Designing a minibinder against a t-SNARE coiled-coil protein

The target is a t-SNARE coiled-coil homology domain-containing protein from Picrophilus oshimae.

Target sequence: MSVRTDIENLKKQKEILEDFISKLNDAMEDAVTSINDKTDDLELNDDDEQILTEVSLLSEAVEVDMMHLLRDLEELVQGMDDMDKKFKLSK

Starting binder, the first template: SMTLREKLILFYYLLVRIDKKLDGEDPEEEVIDPEGVSDEEFAEILEELIRVARRVARKVKAR

Here is the predicted structure of the unmutated complex.
């Protein structure tokens, strides 16, 4: 199996992961935003407010982590492409 | 400092709790140990997470 084939497979896996992360970010943001926009319509007690705060903070932290994951994956793919070109590891 | 895996697991359970409250339930507080979740369980959580988040959003918008 060639280095070029490995790079191509990694690019495909990156695309699959990007699509999943995009759908997940959209769904999480929609849920959190909807809850925050409708807080007056929700009958909230102190426990509910704490849960919503935790969900909002966690959603933000997750989104940042996923952005970093995608950045790291892109850097890996680019690094492999650069090494392949520099050393002509595949034809 | 929690890993992304642990954050996603906790986020899922918090959304499930909100989803139940939107249905008029009063779910008990559940202590979740994210480190006790297997890879198979995590895969199931990820498949469900998008559906639960969309369901919560729909229920909130309908109110």
């Amino acid at each position: 199996m060639s280095v070029r084939t490995d790079i191509e497979n990694l690019k495909k896996q990156k695309e699959i992961l990007e699509d999943f992360i995009s759908k997940l970010n959209d769904a999480m943001e929609d849920a959190v935003t909807s809850i925050n926009d409708k807080t007056d319509d929700l009958e909230l007690n102190d426990d509910d407010e704490q849960i919503l705060t935790e969900v909002s903070l966690l959603s933000e932290a997750v989104e940042v982590d996923m952005m970093h994951l995608l950045r790291d994956l892109e850097e890996l793919v680019q690094g492999m492409d650069d090494m392949d070109k520099k050393f002509k590891l595949s034809k | 400092s929690m890993t992304l895996r642990e954050k996603l697991i906790l986020f899922y359970y918090l959304l499930v709790r909100i989803d139940k409250k939107l249905d008029g339930e009063d779910p008990e507080e559940e202590v979740i140990d994210p480190e006790g979740v297997s890879d198979e369980e995590f895969a199931e959580i990820l498949e469900e997470l998008i559906r639960v988040a969309r369901r919560v959003a729909r229920k909130v918008k309908a109110r």

All structures and binding effects described here are computed predictions, not measurements.

Phe11Ile + Ala53Lys likely makes the design a much looser binder than the template. In the template, Phe11 lies against target Met28, Val55, Leu58 and Ser59, and Ala53 against target Ala27. The mutant cannot be placed reliably. Losing the ring or burying a charge could each be responsible.

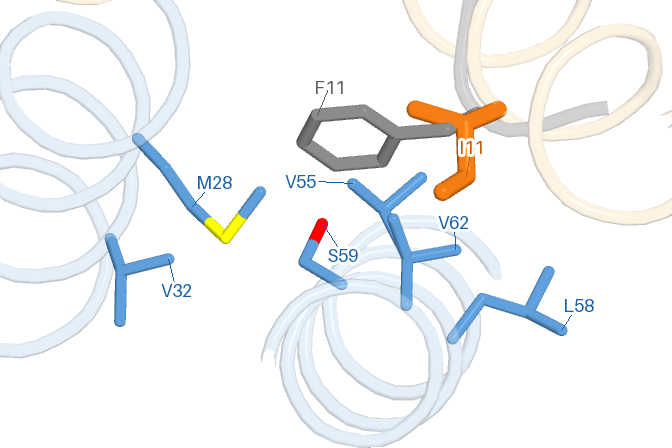
Phe11Ile near target Met28, Val55 and Leu58, with the old side chain gray, the new one orange and target residues blue. Dashes in these pictures mark polar contacts in a single prediction; only those that persist from model to model count as bonds in the text.

Predicted affinity following Phe11Tyr + Arg54Tyr turns out far lower, again without a dependable bound structure. Binder Arg54 only grazes target Ala27, whereas Phe11 sits in a largely nonpolar patch. An added hydroxyl may be unwelcome there, but the mutations cannot be judged separately.

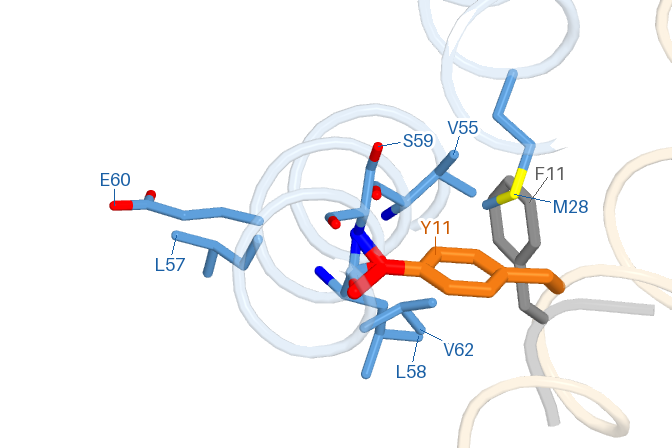
Phe11Tyr beside target Met28, Val55, Leu58 and Ser59.

Per the model, Leu15Ile + Ile18Leu probably enhances recognition of the target greatly. Binder residue 15 now brushes target Ala31 as well as Val55, while residue 18 keeps target Ile51 and loses Leu52. Binder Leu8 and Leu49 both gain target Met28. These swaps change branching without changing size and may let the helices settle better, though the local contacts hardly explain the gain. This mutant becomes the template.

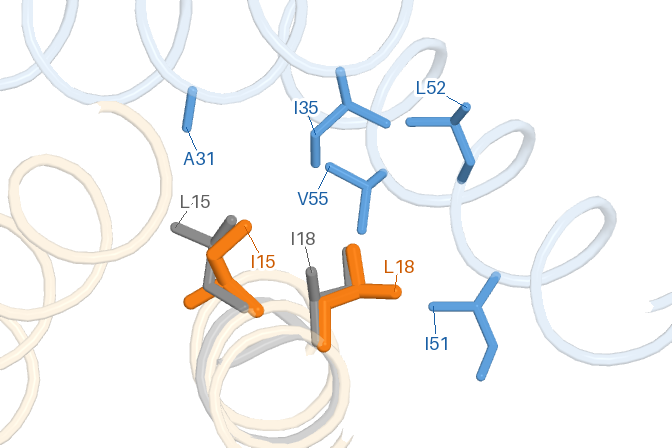
Leu15Ile + Ile18Leu with target Ala31, Ile35, Ile51, Leu52 and Val55.

Lys7Glu + Val56Met likely gives a looser binder than the new template. Binder Lys7 forms a salt bridge with target Asp65, whereas glutamate puts two negative charges together. That repulsion plausibly outweighs anything binder Met56 gains by reaching target Ala31 in addition to Ile35.

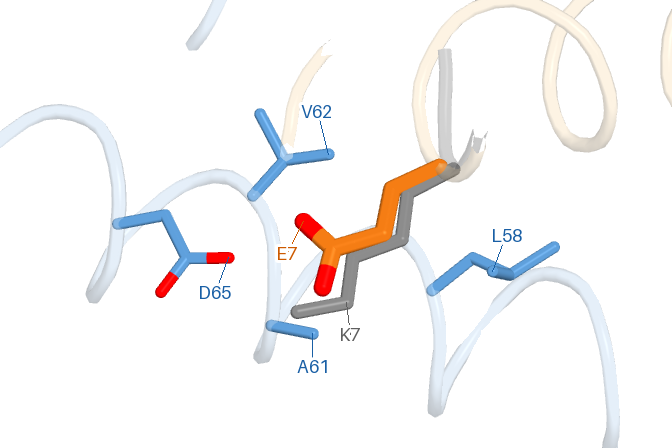
Lys7Glu near target Leu58, Ala61 and Asp65.

Computed affinity following Lys7Arg + Leu49Phe is much lower. Binder Arg7 stays positive but loses target Ala61 and the Asp65 salt bridge, while Phe49 touches target Leu24 and Met28 just as leucine does. Binder Leu4 and Leu8 also lose contacts, suggesting that the bulkier side chains displace the first helix.

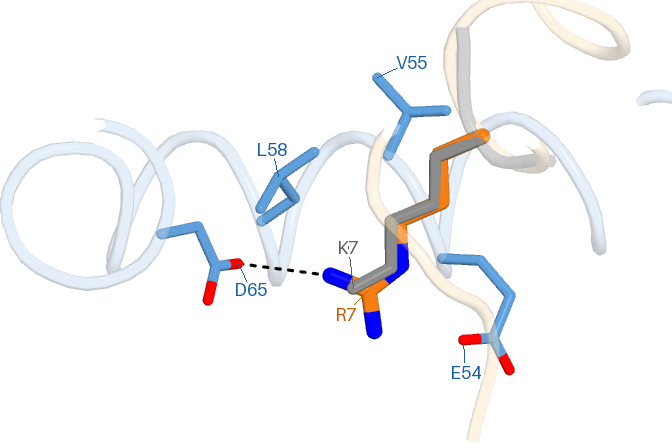
Lys7Arg near target Leu58 and Asp65, with the old binder laid onto the new pose.

In the model, Phe11Gly + Ala57Ile probably impairs recognition severely. Binder Gly11 only grazes target Leu58, giving up the ring's packing on Met28, Val32 and Val55. Binder Ile57 adds target Ala31 to its Asp30 contact, but binder Lys61 loses its salt bridge to that aspartate. Glycine may both leave a cavity and destabilize the helix.

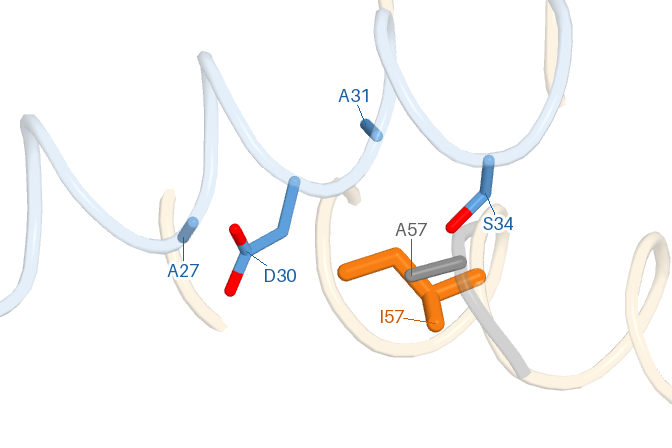
Ala57Ile among target Ala27, Asp30, Ala31 and Ser34.

Leu14Phe + Arg63Gln is expected to make a far looser binder. Binder Phe14 extends from target Ile51 and Val55 to Glu54 and Leu58, and Gln63 retains target Leu42. Binder Leu18 loses target Ile51, perhaps through crowding, yet salt bridges to target Asp47 appear. The contacts do not readily explain so large a loss.

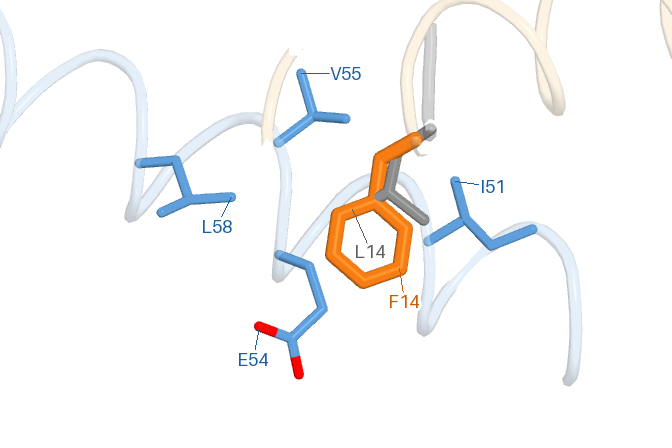
Leu14Phe with target Ile51, Glu54, Val55 and Leu58.

Modelled affinity after Leu8Ile + Val60Met turns out lower. Binder Ile8 keeps target Val62 but loses Met28. Binder Met60 preserves valine's contacts and adds a backbone hydrogen bond to target Lys38. Branching next to the backbone may suit position 8 poorly, though the methionine could share the blame.

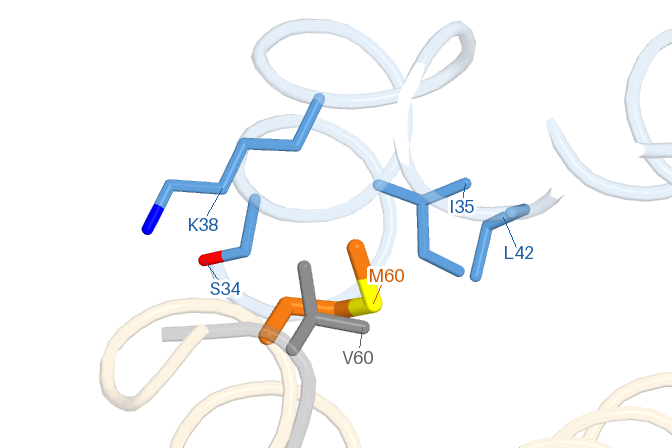
Val60Met beside target Ser34, Ile35, Lys38 and Leu42.

Per the model, Leu4Trp + Leu22Tyr probably weakens recognition greatly. Binder residue 4 keeps target Asp65 and Met66 but trades Val62 for Leu69. Binder Tyr22 rests on target Leu42, which leucine only skims, while binder Val60 loses that contact. The large rings seem to rearrange the packing without improving it.

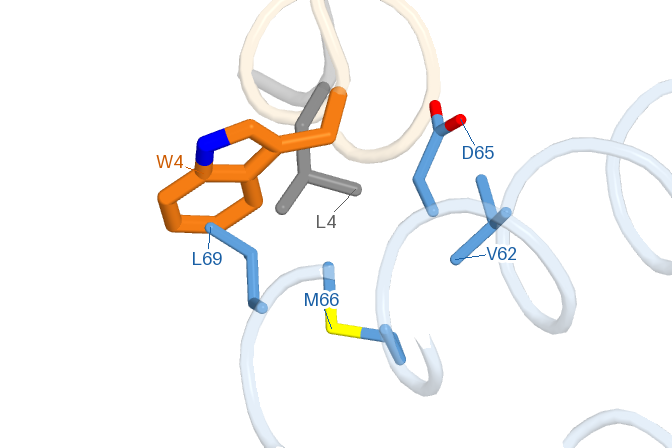
Leu4Trp near target Val62, Asp65, Met66 and Leu69.

Leu8Met + Val56Leu is predicted to bind more loosely than the template. Binder Met8 keeps target Val62 and exchanges Met28 for Met66, while Leu56, like valine, meets target Ile35. Flexible methionine may cost more to hold in place, and the larger residue 56 finds no new partner.

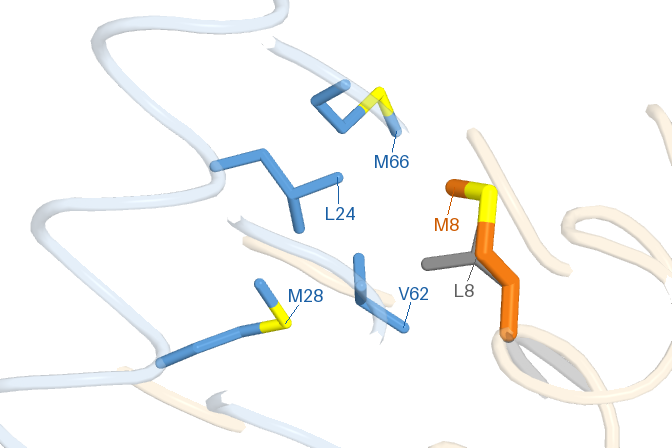
Leu8Met with target Leu24, Met28, Val62 and Met66.

Computed affinity following Leu8Met + Lys21Thr is lower. Binder Met8 makes the same exchange, and the short, neutral Thr21 loses lysine's packing and salt bridge with target Asp48. Two setbacks cast suspicion on Leu8Met, but neither isolates it.

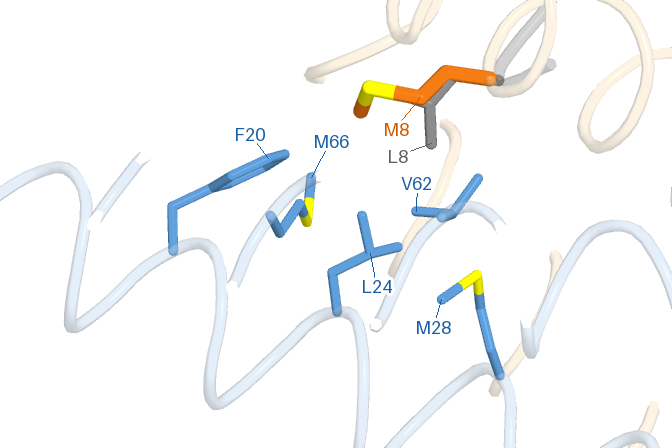
Leu8Met among target Phe20, Met28, Val62 and Met66.

The model suggests that Leu8Val + Arg63Ser strongly impairs recognition. Binder Val8 holds target Val62 but no longer reaches Met28. Binder Ser63 replaces packing on target Leu42 with a backbone hydrogen bond to Lys38. Shortening both side chains probably leaves less nonpolar surface buried.

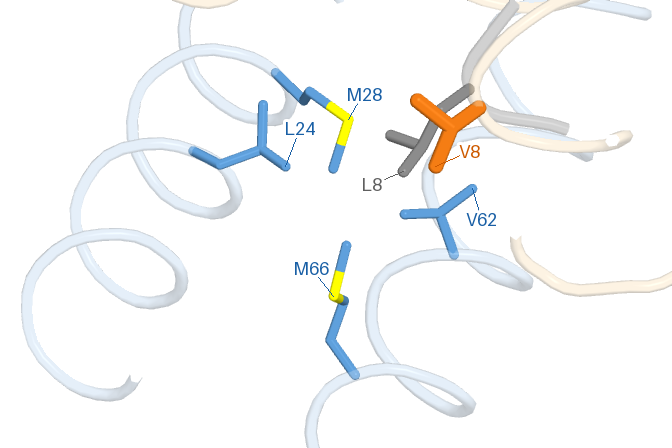
Leu8Val near target Met28, Val62 and Met66.

Leu8Arg + Ala53Asp likely makes a much looser binder, and the model finds no trustworthy placement. Binder Leu8 normally faces target Met28 and Val62, and Ala53 faces target Ala27. Both mutations would put charges against nonpolar surface, where shedding their surrounding water is presumably costly.

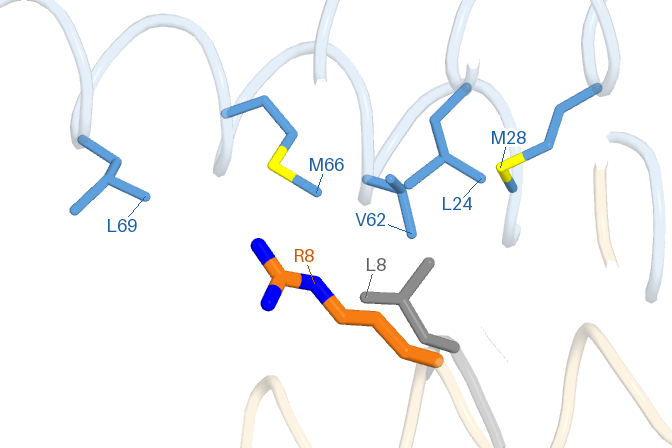
Leu8Arg laid onto the template's pose, near target Met28, Val62 and Met66.

Predicted affinity following Leu10Asp + Val56Met turns out lower. Binder Asp10 gives up leucine's contact with target Leu58 and sits near the negative Glu54. Binder Met56 adds target Ala31 and Ser34, with a backbone hydrogen bond to the latter. Repulsion may again dominate, although a cost from enlarging residue 56 cannot be excluded.

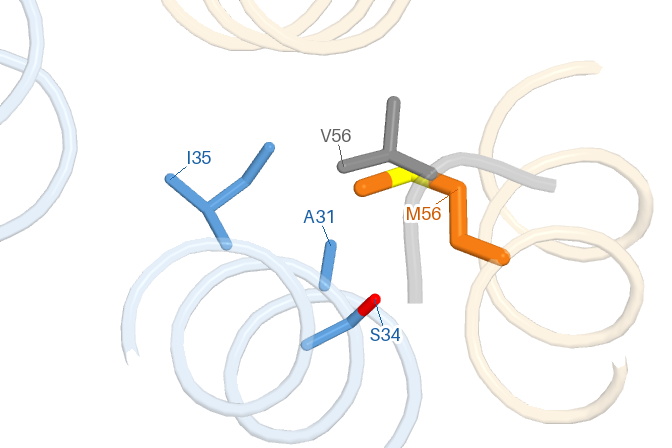
Val56Met beside target Ala31, Ser34 and Ile35.

Per the model, Glu29Arg + Ala53Asn probably enhances recognition. In the binder's loop, Glu29 has no lasting partner, but Arg29 forms a salt bridge with target Asp47. Binder Asn53 extends from target Ala27 to Met28 and Ala31, suggesting room for a modest, uncharged side chain. Either mutation may supply the gain. Binder Leu8 and Leu49 lose target Met28 here too, so that loss alone is a poor explanation for earlier setbacks. This mutant becomes the template.

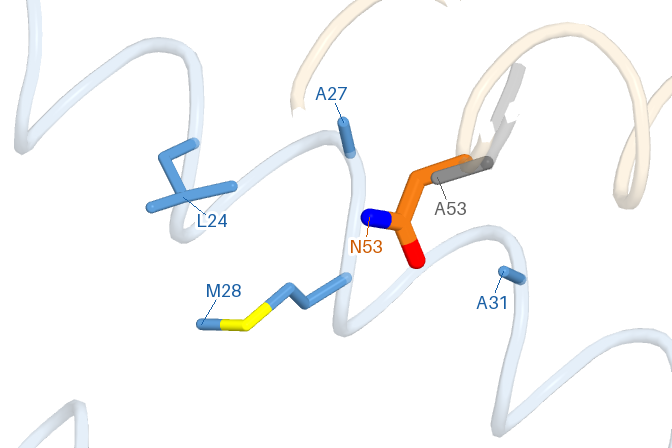
Ala53Asn with target Leu24, Ala27, Met28 and Ala31.

Lys7Gln + Leu14Ala is expected to make a looser binder than this template. Binder Gln7 loses target Leu58 and has a hydrogen bond to Asp65 in place of the salt bridge. Binder Ala14 keeps target Glu54 but loses Ile51 and Val55. Reduced charge attraction and thinner packing may both contribute.

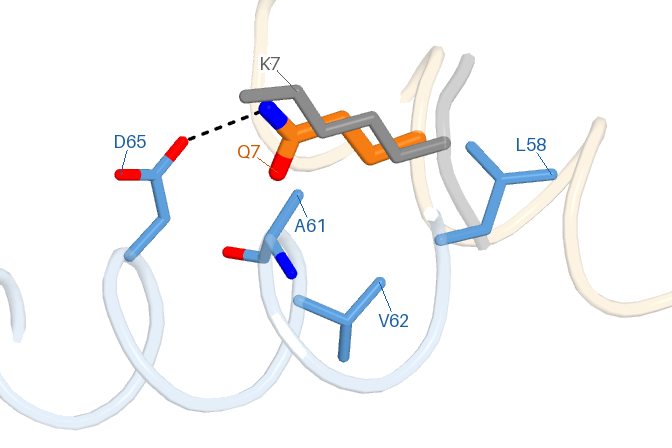
Lys7Gln near target Leu58, Ala61 and Asp65.

The best design overall carries Leu15Ile + Ile18Leu + Glu29Arg + Ala53Asn. Its interface is modelled confidently, and it is predicted to bind far better than the starting binder.

Final sequence: SMTLREKLILFYYLIVRLDKKLDGEDPEREVIDPEGVSDEEFAEILEELIRVNRRVARKVKAR

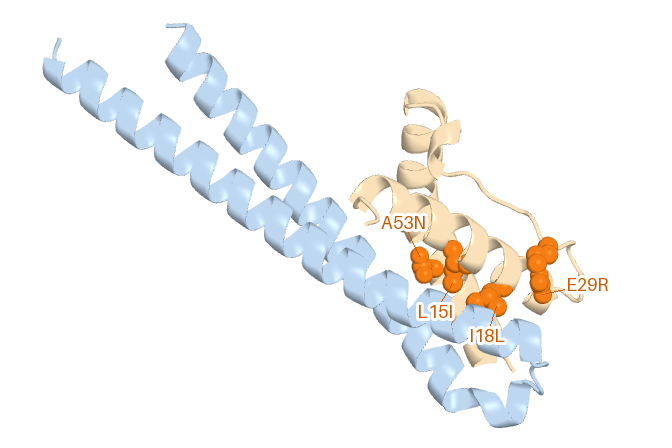
The final complex, with the target pale blue, the binder pale orange and the mutated side chains as orange spheres.

The predictions favor a binder with two helices forming a closely fitted hydrophobic face. On the first, Leu4, Leu8, Phe11, Leu14 and Leu18 cover the target from Ile51 to Met66, with Phe11 also reaching target Met28 and Ile15 accompanying Leu18. On the second, Leu46, Leu49, Ile50, Val56, Ala57 and Val60 follow the target from Phe20 to Leu42, and position 53 accommodates neutral alanine or asparagine.

They also favor positive side chains opposite the target's aspartates: binder Lys7 for target Asp65, Arg17 and Arg29 for target Asp47, Lys21 for target Asp48, and Lys61 for target Asp30. Because the mutations come in pairs, lessons about single positions remain inferences. With that caution, the predictions favor keeping binder Phe11, Leu8 and Lys7, and avoiding acids at 7 and 10, charges at 8 and 53, extra bulk at 56, and aromatic rings in place of the interface leucines.